Side-chain changes in a nanobody against a putative synthase

The target is a putative 2-succinyl-6-hydroxy-2,4-cyclohexadiene-1-carboxylate synthase from the Bacteroidota/Chlorobiota group.

Target sequence: MLNYTTTGCTEKPVVCFLHGFMGDSSDWDEITDALSDDAHCIRVDLPGHGQSTGLPSYVYSMEGATQSLADVLDDAGIQDCHLVGYSMGGRVALYFAMNHPERVRSLVLESASPGLTSSADRDARLAVDKERSARIQNDLSGFLKEWYRMPLFKSLARYDLVESMITKRAKNDPDDLARALIGMSVGGQPSLWERLKEMDIPTLACTGALDDKYVKTTRYMAVGSRRMETVIVPDAGHNVHAERPQAFLSHLVYFLSRN

Starting nanobody, numbered sequentially along the chain: QVQLVESGGGLVQAGGSLRLSCAASGFFFLGRKMAWYRQAPGKQRELVAAIDFKGSINYADFVKGRFTISRGNAKNTVYLQMNSLSVEDTAVYYCATIGFWPDSKIDYYWGQGTQVTVSS

Here is the predicted structure of the unmutated complex.
């Protein structure tokens, strides 16, 4: 069973939060604190993260994570929820929504992608993720320093978040992170691009304006989707809820207020 | 926990002005609709003015341009500027906030109220 934390008001609508790679349920503290009088918040530690460690091999996959999320909702007595996912957690959220649409009242994707359409791109990404997995197992601290120097995370420095991110992420178990990276690699999942047109769930795709790659991805997702709206947040990069939490909250609440 | 604390009430002569303030804490102020209600003795509580997070404003018909609602987002405060007061404006004025869910019928959080008394 994945570890999860419940806060807020049990008689209010449920909002479930999924963190990104190397994160955990506490990444949503500021967001869920702000919602404590309005929502029944559930925050999940995804496979290999936080306290969701030492799990059976089948859990470390997109399918296994998706089934495990369903098990969490069942354990918590929750029929359906609004589902919020960041990056890797957004991929899990999207995959879950497509396979368990009856469990999802609305979907929020922060800086997330339906996967890679080309098998060559998937193979190349899986090779990269296998190499990264080995580096994580060998030297997590050194990996983190290089990881947060990537262009994707450049804007974290603008908000003085790099050192706190490294410190926080260093507390994860390297072996479990490595299993999650390989097993839940975007290179190891099928592309969900063609399934977007089939999804009839109100969806918000939220992306930071400084994240050029995901701005393009988000716009493409909206074109292929029936009920997707988009928000591009000024002065934010890949991790919008960390860099601009008040802006993320404003867009989240406005979206929830209509769904 | 939602806390709303009103201030600025008191005794004023007809034709005068008062400015009410409501200090808000314990919730995400920027995402909430804020409102002023009033209740005169023996009457039901009635809306005076409301303002949402985008600045959209709704006034009760009896306001007739005399009152102005505003929000100071940096201070988590909502204001009601009341001009051209008449004895019929005498009431306890309540600050309120409303939950954001679409199916929420009445999910109001209320302050303690502040008395406004208009003398002739």
């Amino acid at each position: 069973m994945l570890n999860y934390t419940t806060t807020g008001c049990t008689e209010k609508p449920v909002v479930c939060f999924l963190h990104g790679f190397m994160g955990d349920s506490s990444d949503w503290d500021e967001i869920t604190d702000a919602l404590s009088d309005d929502a029944h918040c559930i925050r999940v530690d995804l496979p290999g993260h936080g306290q969701s460690t030492g799990l059976p091999s089948y859990v470390y996959s997109m399918e296994g994570a998706t089934q495990s999320l369903a098990d969490v909702l069942d354990d918590a007595g929750i029929q359906d929820c609004h589902l919020v996912g960041y990056s890797m957690g957004g991929r899990v959220a999207l995959y879950f929504a497509m396979n368990h649409p009856e469990r999802v009242r609305s979907l929020v994707l922060e800086s997330a992608s339906p996967g890679l359409t080309s098998s060559a791109d998937r193979d190349a990404r899986l090779a990269v993720d296998k190499e990264r997995s080995a580096r994580i197992q060998n030297d997590l601290s050194g990996f983190l320093k290089e990881w947060y120097r990537m262009p994707l995370f450049k804007s974290l420095a603008r908000y003085d978040l790099v050192e706190s991110m490294i410190t926080k992420r260093a507390k994860n178990d390297p072996d479990d992170l490595a299993r999650a990276l390989i097993g839940m690699s975007v290179g190891g999942q099928p592309s969900l691009w063609e399934r977007l047109k089939e999804m009839d769930i109100p969806t918000l795709a939220c992306t930071g304006a400084l994240d050029d790659k995901y701005v393009k991805t988000t716009r493409y997702m909206a074109v292929g989707s029936r009920r997707m709206e988009t928000v591009i947040v000024p002065d934010a990069g890949h991790n919008v809820h960390a860099e601009r939490p008040q802006a993320f909250l404003s867009h989240l609440v406005y979206f929830l207020s209509r769904n | 926990q939602v806390q709303l604390v009103e201030s600025g009430g008191g005794l004023v002569q007809a034709g005068g002005s008062l400015r009410l303030s409501c200090a808000a804490s314990g919730f995400f102020f920027l995402g909430r609709k804020m409102a002023w209600y009033r209740q005169a003795p023996g009457k039901q509580r009635e809306l005076v003015a409301a303002i949402d997070f985008k600045g959209s404003i709704n006034y009760a018909d009896f306001v007739k341009g005399r009152f102005t609602i505003s929000r100071g987002n940096a201070k988590n405060t909502v204001y009601l500027q009341m001009n051209s007061l008449s004895v019929e404006d005498t009431a306890v004025y309540y600050c309120a906030t409303i939950g954001f869910w679409p199916d929420s019928k009445i999910d109001y959080y209320w302050g303690q109220g502040t008395q406004v008394t208009v003398s002739s």

Every structure and binding outcome here comes from computation, not from experiment.

Problem: In the binder's CDR3 loop, F100 rests against target L35, D38, V253, L256 and S257. Its neighbor W101 meets target P13, V15, H82 and L256 and hydrogen-bonds to the D38 backbone. Would F100T+W101L disrupt binding?

Solution: Yes, predicted binding is severely disrupted, and the starting design remains the current lead. The variant cannot be placed reliably on the target. Shrinking two aromatic side chains probably leaves a largely hydrophobic surface uncovered, though this round cannot divide the blame.

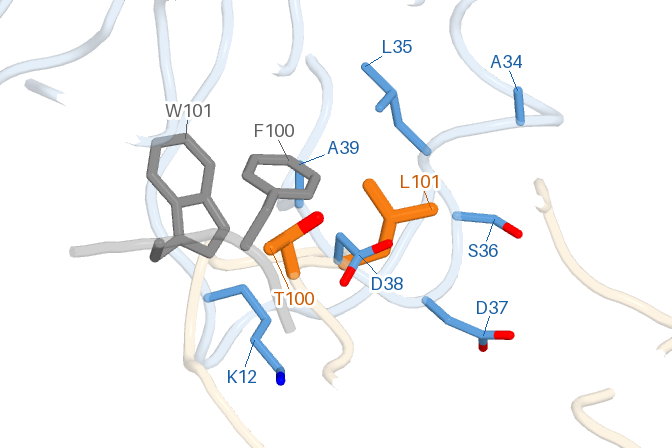
F100T+W101L laid onto the earlier design's pose, with old side chains gray, new ones orange and target residues, including L35, D37 and D38, blue. Only one of the repeated predictions is pictured each time, with dashes for its possible hydrogen bonds; the description keeps to bonds found in a majority of the models.

Problem: Next to the binder's W101 and its bond to target D38, P102 touches S257 and N259 at the target's C-terminus. Would W101F+P102R be worth keeping?

Solution: No, modelled binding declines, and no dependable binding position emerges. Phenylalanine lacks tryptophan's hydrogen-bond donor, while arginine removes proline's constraint on the loop. Either could be responsible.

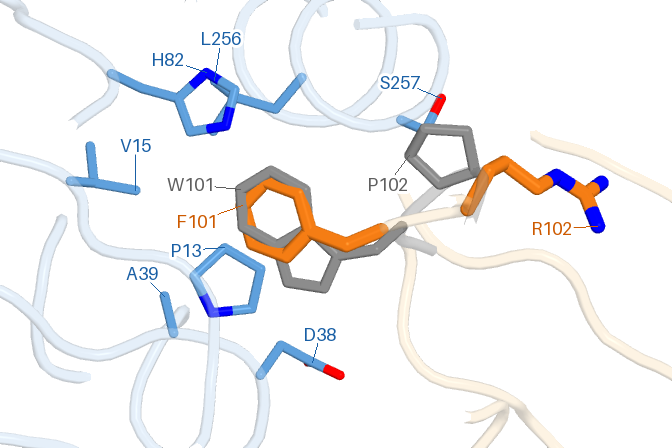
W101F+P102R with target residues including P13, D38, H82 and S257.

Problem: Further along CDR3, D107 forms a salt bridge with target K12, and binder Y109 hydrogen-bonds to the backbone of target D37. What happens to affinity with D107N+Y109H?

Solution: Predicted affinity holds about steady, and the pair is not kept. Binder N107 hydrogen-bonds to target K12, H109 has no lasting partner, and binder F28 loses target Q246. The original salt bridge and hydrogen bond therefore seem dispensable.

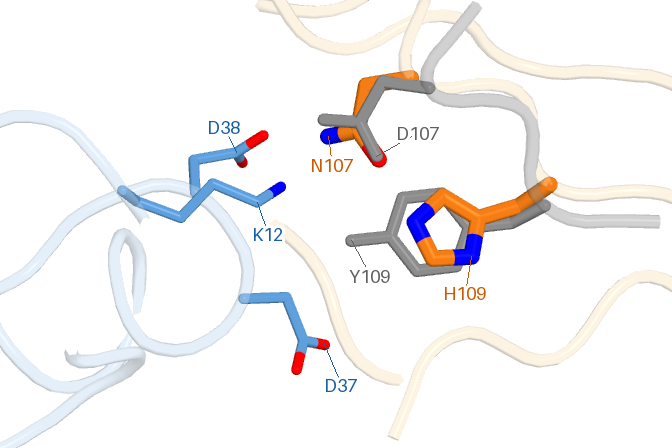
D107N+Y109H with target K12, D37 and D38.

Problem: G26 in the binder's CDR1 grazes target D37, while binder F100 lies against helical target residues including L35 and V253. If we swap in G26R+F100W, does the binder hold on any differently?

Solution: Yes, it is predicted to hold less well, and its placement becomes uncertain. Tryptophan may be too bulky for this spot, or CDR1 may need glycine's flexibility.

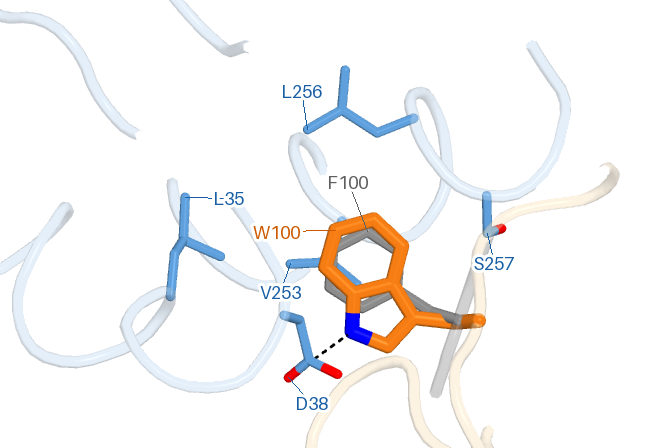
F100W with target L35, D38, V253, L256 and S257.

Problem: The binder's F100 presents a flat ring to target L35, V253 and L256. Would F100I alone disrupt binding?

Solution: Yes, computed binding suffers, with no trustworthy arrangement to inspect. Isoleucine is hydrophobic too, so the site probably depends on the reach and shape of the ring as well.

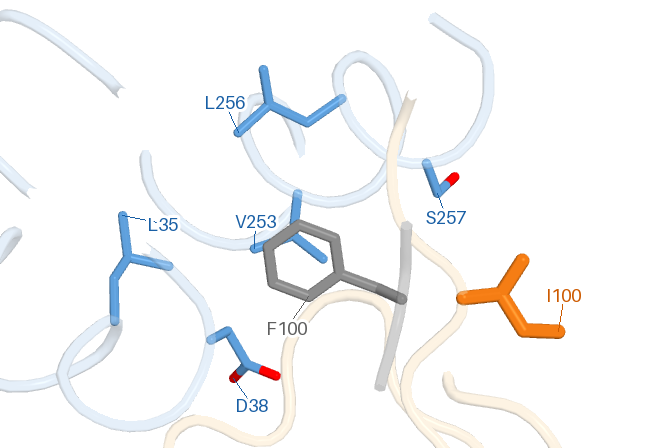
F100I laid onto the earlier design's pose, near target L35, V253 and L256.

Problem: Binder G31, in CDR1, lies just within reach of target V253, and binder P102 meets target S257 and N259. Would G31F+P102T be worth adopting?

Solution: No, predicted binding declines, and the new contacts are unclear. A ring in place of glycine could crowd the target helix, or threonine could loosen CDR3.

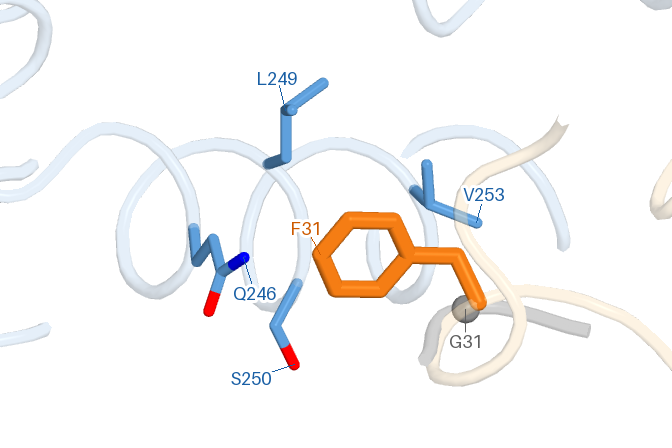
G31F with target Q246, L249, S250 and V253.

Problem: F28 in the binder's CDR1 lies along a target helix at Q246, L249, S250 and V253, sharing that last residue with binder F100. What happens to affinity when F28L+F100T is introduced?

Solution: Expected affinity falls sharply, and the model finds no convincing fit. Losing both rings plausibly strips away much of the packing along this helix, although neither change is isolated here.

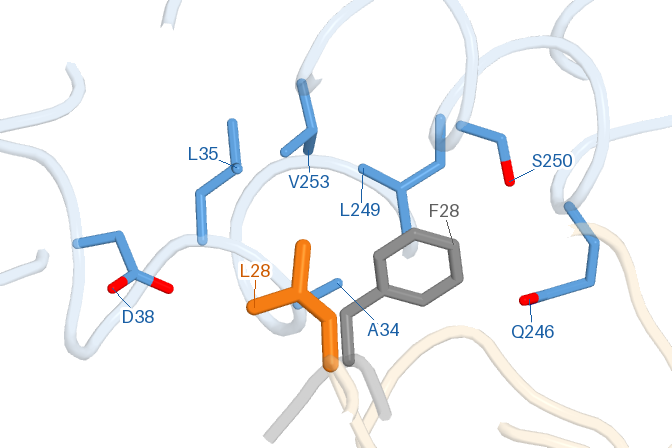
F28L with target residues including A34, Q246, L249 and V253.

Problem: K54 in the binder's CDR2 leans on target Y254, while binder W101 reaches V15 and H82 on the target's strands. Does the K54L+W101F variant hold on any differently?

Solution: Yes, its modelled grip weakens, and its position is unresolved. W101F also appeared in the second round, which casts suspicion on it without clearing K54L.

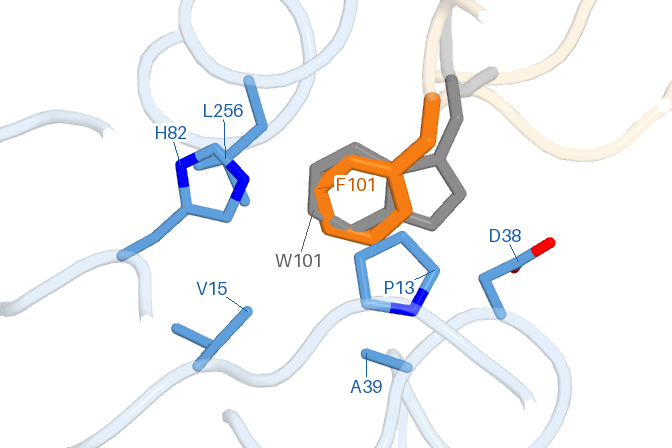
W101F with target P13, V15, D38, A39, H82 and L256.

Problem: Binder K54 lays its long, positively charged side chain against target Y254. Would K54R disrupt binding?

Solution: No, predicted binding looks undisturbed, and the starting design is still the current lead. Arginine keeps the contact and adds a hydrogen bond to target Y254. That bond may earn little because it replaces bonds to water.

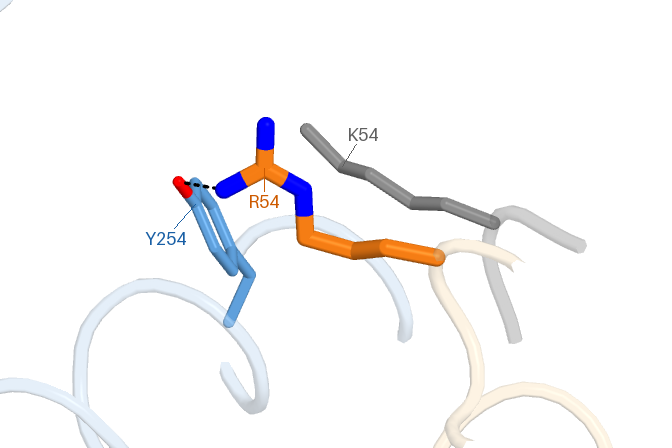
K54R beside target Y254.

Problem: Binder L30, in CDR1, only brushes target Q246, and binder F53, in CDR2, sits against target Y254. Would L30E+F53L be worth keeping?

Solution: Yes, computed binding improves, and this becomes the current lead. Binder E30 lightly touches target Q246 and S250, and L53 keeps the contact with target Y254. Binder V2 loses its backbone hydrogen bond to target D37. These contacts do not clearly explain the gain. Glutamate may suit its polar neighbors better than leucine, but the credit belongs to the pair.

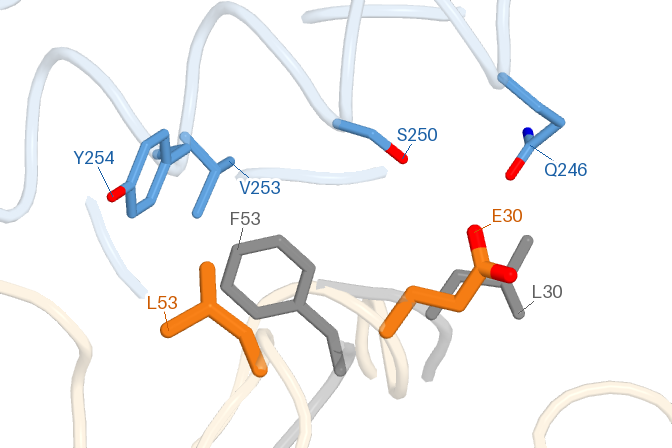
L30E+F53L with target Q246, S250, V253 and Y254.

Problem: In the current lead, P102 still contacts target S257 and N259, at the end of a helix. What happens to affinity with P102L?

Solution: Predicted affinity drops steeply, and the binder has no well-defined placement. Proline's ring restricts the backbone and may hold the neighboring F100 and W101 in position. That would also fit the earlier declines in variants carrying arginine or threonine here.

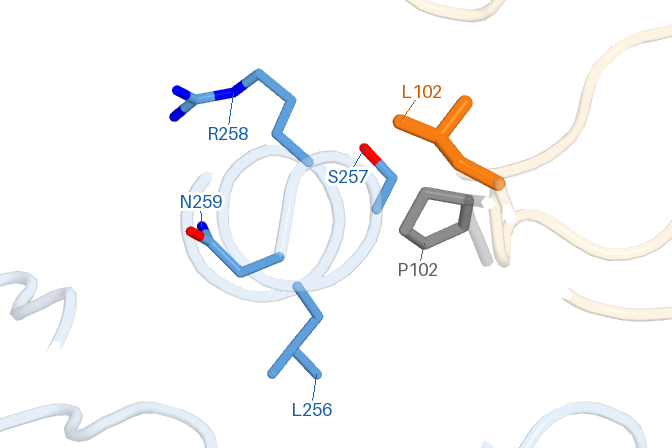
P102L with target L256, S257, R258 and N259.

Problem: Binder F100 spans target L35, D38, V253, L256 and S257. If we swap in F100M, does the binder hold on any differently?

Solution: Yes, it is expected to lose some hold. Methionine retains target D38, V253 and L256 but misses L35 and S257. Binder V2 also leaves target D37, and binder P102 leaves target N259. A flexible chain apparently fills this space less well than a phenyl ring.

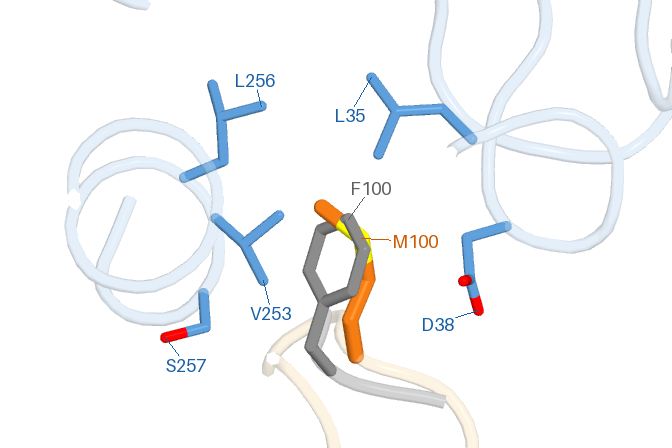
F100M among target L35, D38, V253, L256 and S257.

Problem: Binder D107 pairs its negative charge with K12 in a target loop. Would D107P disrupt binding?

Solution: No, it enhances predicted binding and joins the current lead. P107 itself makes no stable target contact. However, binder Y108 now meets target K12 and hydrogen-bonds to D38, and binder R32 gains a salt bridge to target D37, which binder V2 no longer touches. Proline may favor a useful CDR3 shape that outweighs the lost charge pair.

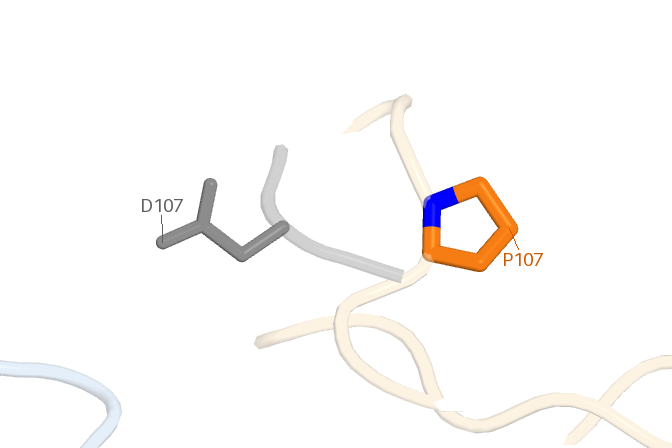
D107P with the old binder laid onto the new pose and no target residue close enough to draw.

Problem: Binder W101 nestles among target P13, V15, H82 and L256 while bonding to the D38 backbone. Would W101F be worth adopting on its own?

Solution: No, modelled binding declines. F101 touches target P13, D38, A39, H82 and L256, but loses V15 and the hydrogen bond. Binder F100 gains a backbone hydrogen bond to target D38, while binder F28 loses target S250. Tryptophan's longer reach and ring NH probably both matter.

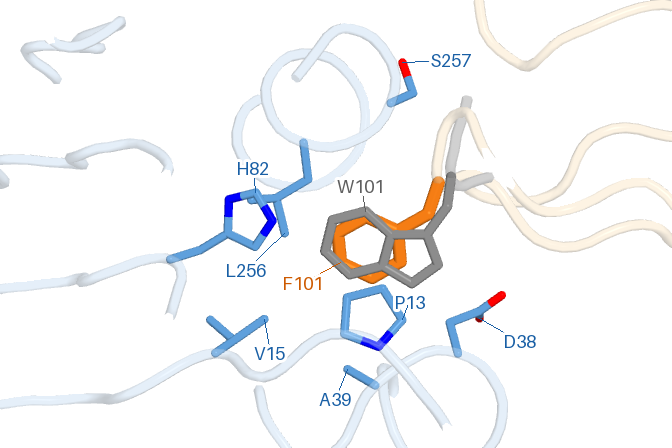
W101F among target residues including P13, V15, D38 and H82.

Problem: Y108 in the binder's CDR3 contacts target K12, D37 and D38, with a hydrogen bond to the last. What happens to affinity when Y108D is introduced?

Solution: Computed affinity rises, and the change is carried into the current lead. D108 only skims target K12 and D37. Binder F28 picks up contact with target V253, and binder R32 trades its salt bridge with target D37 for a hydrogen bond to that residue's backbone. The aspartate's own contacts do not explain the gain, but removing a bulky ring may let the other loops settle better.

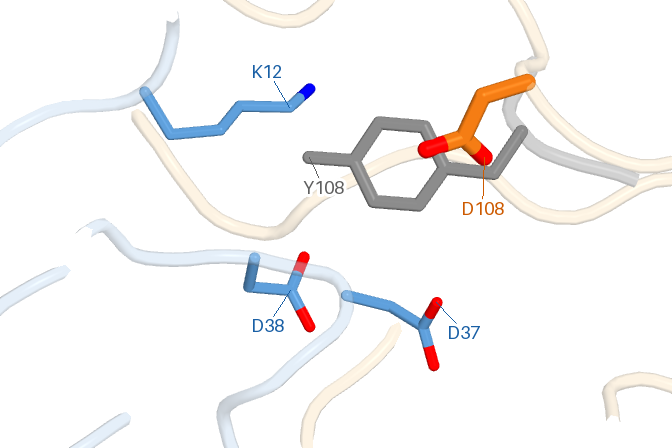
Y108D with target K12, D37 and D38.

Problem: Binder K54, now next to L53, still rests on target Y254. Does K54R make the binder hold on any differently in this setting?

Solution: Not really. The predicted hold is about the same, so lysine stays. Arginine contacts target Y254, this time without a hydrogen bond, suggesting that either long side chain supplies enough packing.

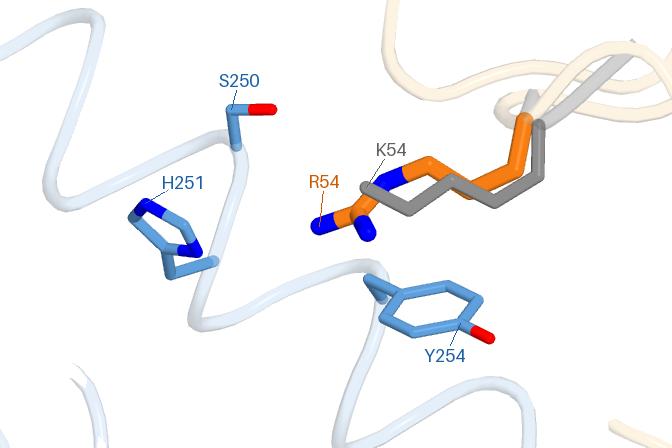
K54R with target S250, H251 and Y254.

Problem: Binder W101 combines a hydrogen bond to the target's D38 backbone with contacts to P13, V15, H82 and L256. Would W101H disrupt binding?

Solution: Yes, modelled binding is badly disrupted. Histidine preserves the hydrogen bond and the contact with target P13, but loses V15, H82 and L256. The bond alone seems unable to stand in for tryptophan's broad hydrophobic surface.

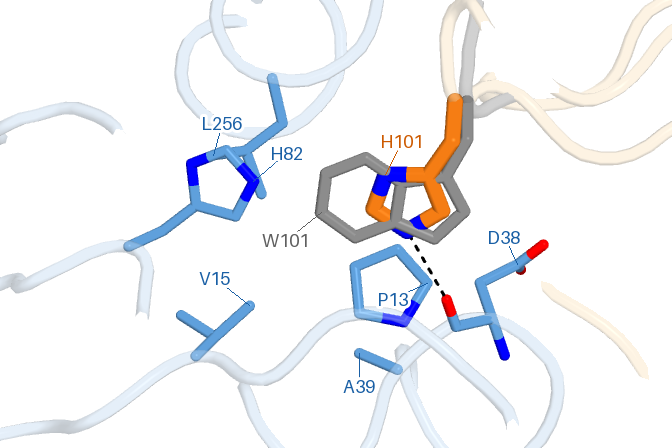
W101H with target P13, V15, D38, A39, H82 and L256.

The best design overall carries L30E+F53L+D107P+Y108D. It has a confidently modelled interface and is predicted to bind far better than the starting nanobody.

Final sequence: QVQLVESGGGLVQAGGSLRLSCAASGFFFEGRKMAWYRQAPGKQRELVAAIDLKGSINYADFVKGRFTISRGNAKNTVYLQMNSLSVEDTAVYYCATIGFWPDSKIPDYWGQGTQVTVSS

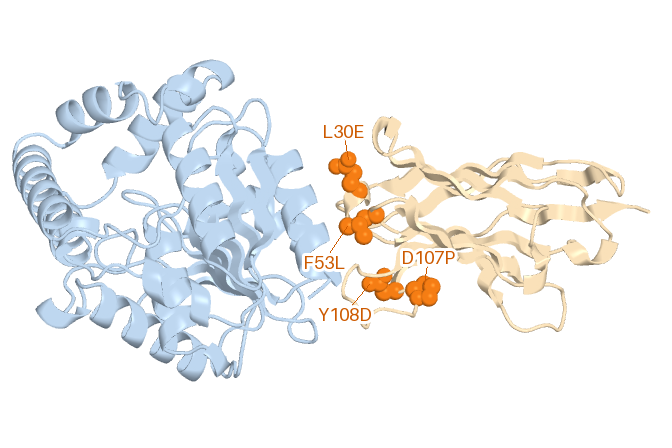
The whole final complex, with the target pale blue, the binder pale orange and side chains that differ from the start as orange spheres.

Against this target, the predictions favor a binder built around F100, W101 and P102. Position 100 wants phenylalanine to span target L35 and the helix bearing V253, L256 and S257. Position 101 wants tryptophan, which reaches target V15 and H82 while bonding to the D38 backbone. Position 102 wants proline, which ends up against target S257 and R258.

Around that core, binder F28 covers target A34, L249, S250 and V253, and binder R32 offers a positive charge to target D38, though neither was changed alone. Glutamate at binder position 30 and leucine at 53 are favored together: in the final model, the first hydrogen-bonds to target S250 and the second meets target V253 and Y254. Binder position 54 accepts lysine or arginine. Binder Y109 bonds to target D37 but appears less critical, and positions 107 and 108 do better with proline and aspartate despite making little direct contact.

The predictions argue against replacing any of the three core residues, even with another hydrophobic or aromatic side chain. They also caution against prizing a salt bridge or hydrogen bond for its own sake, since close packing and the loop shape that supports it appear to count for more.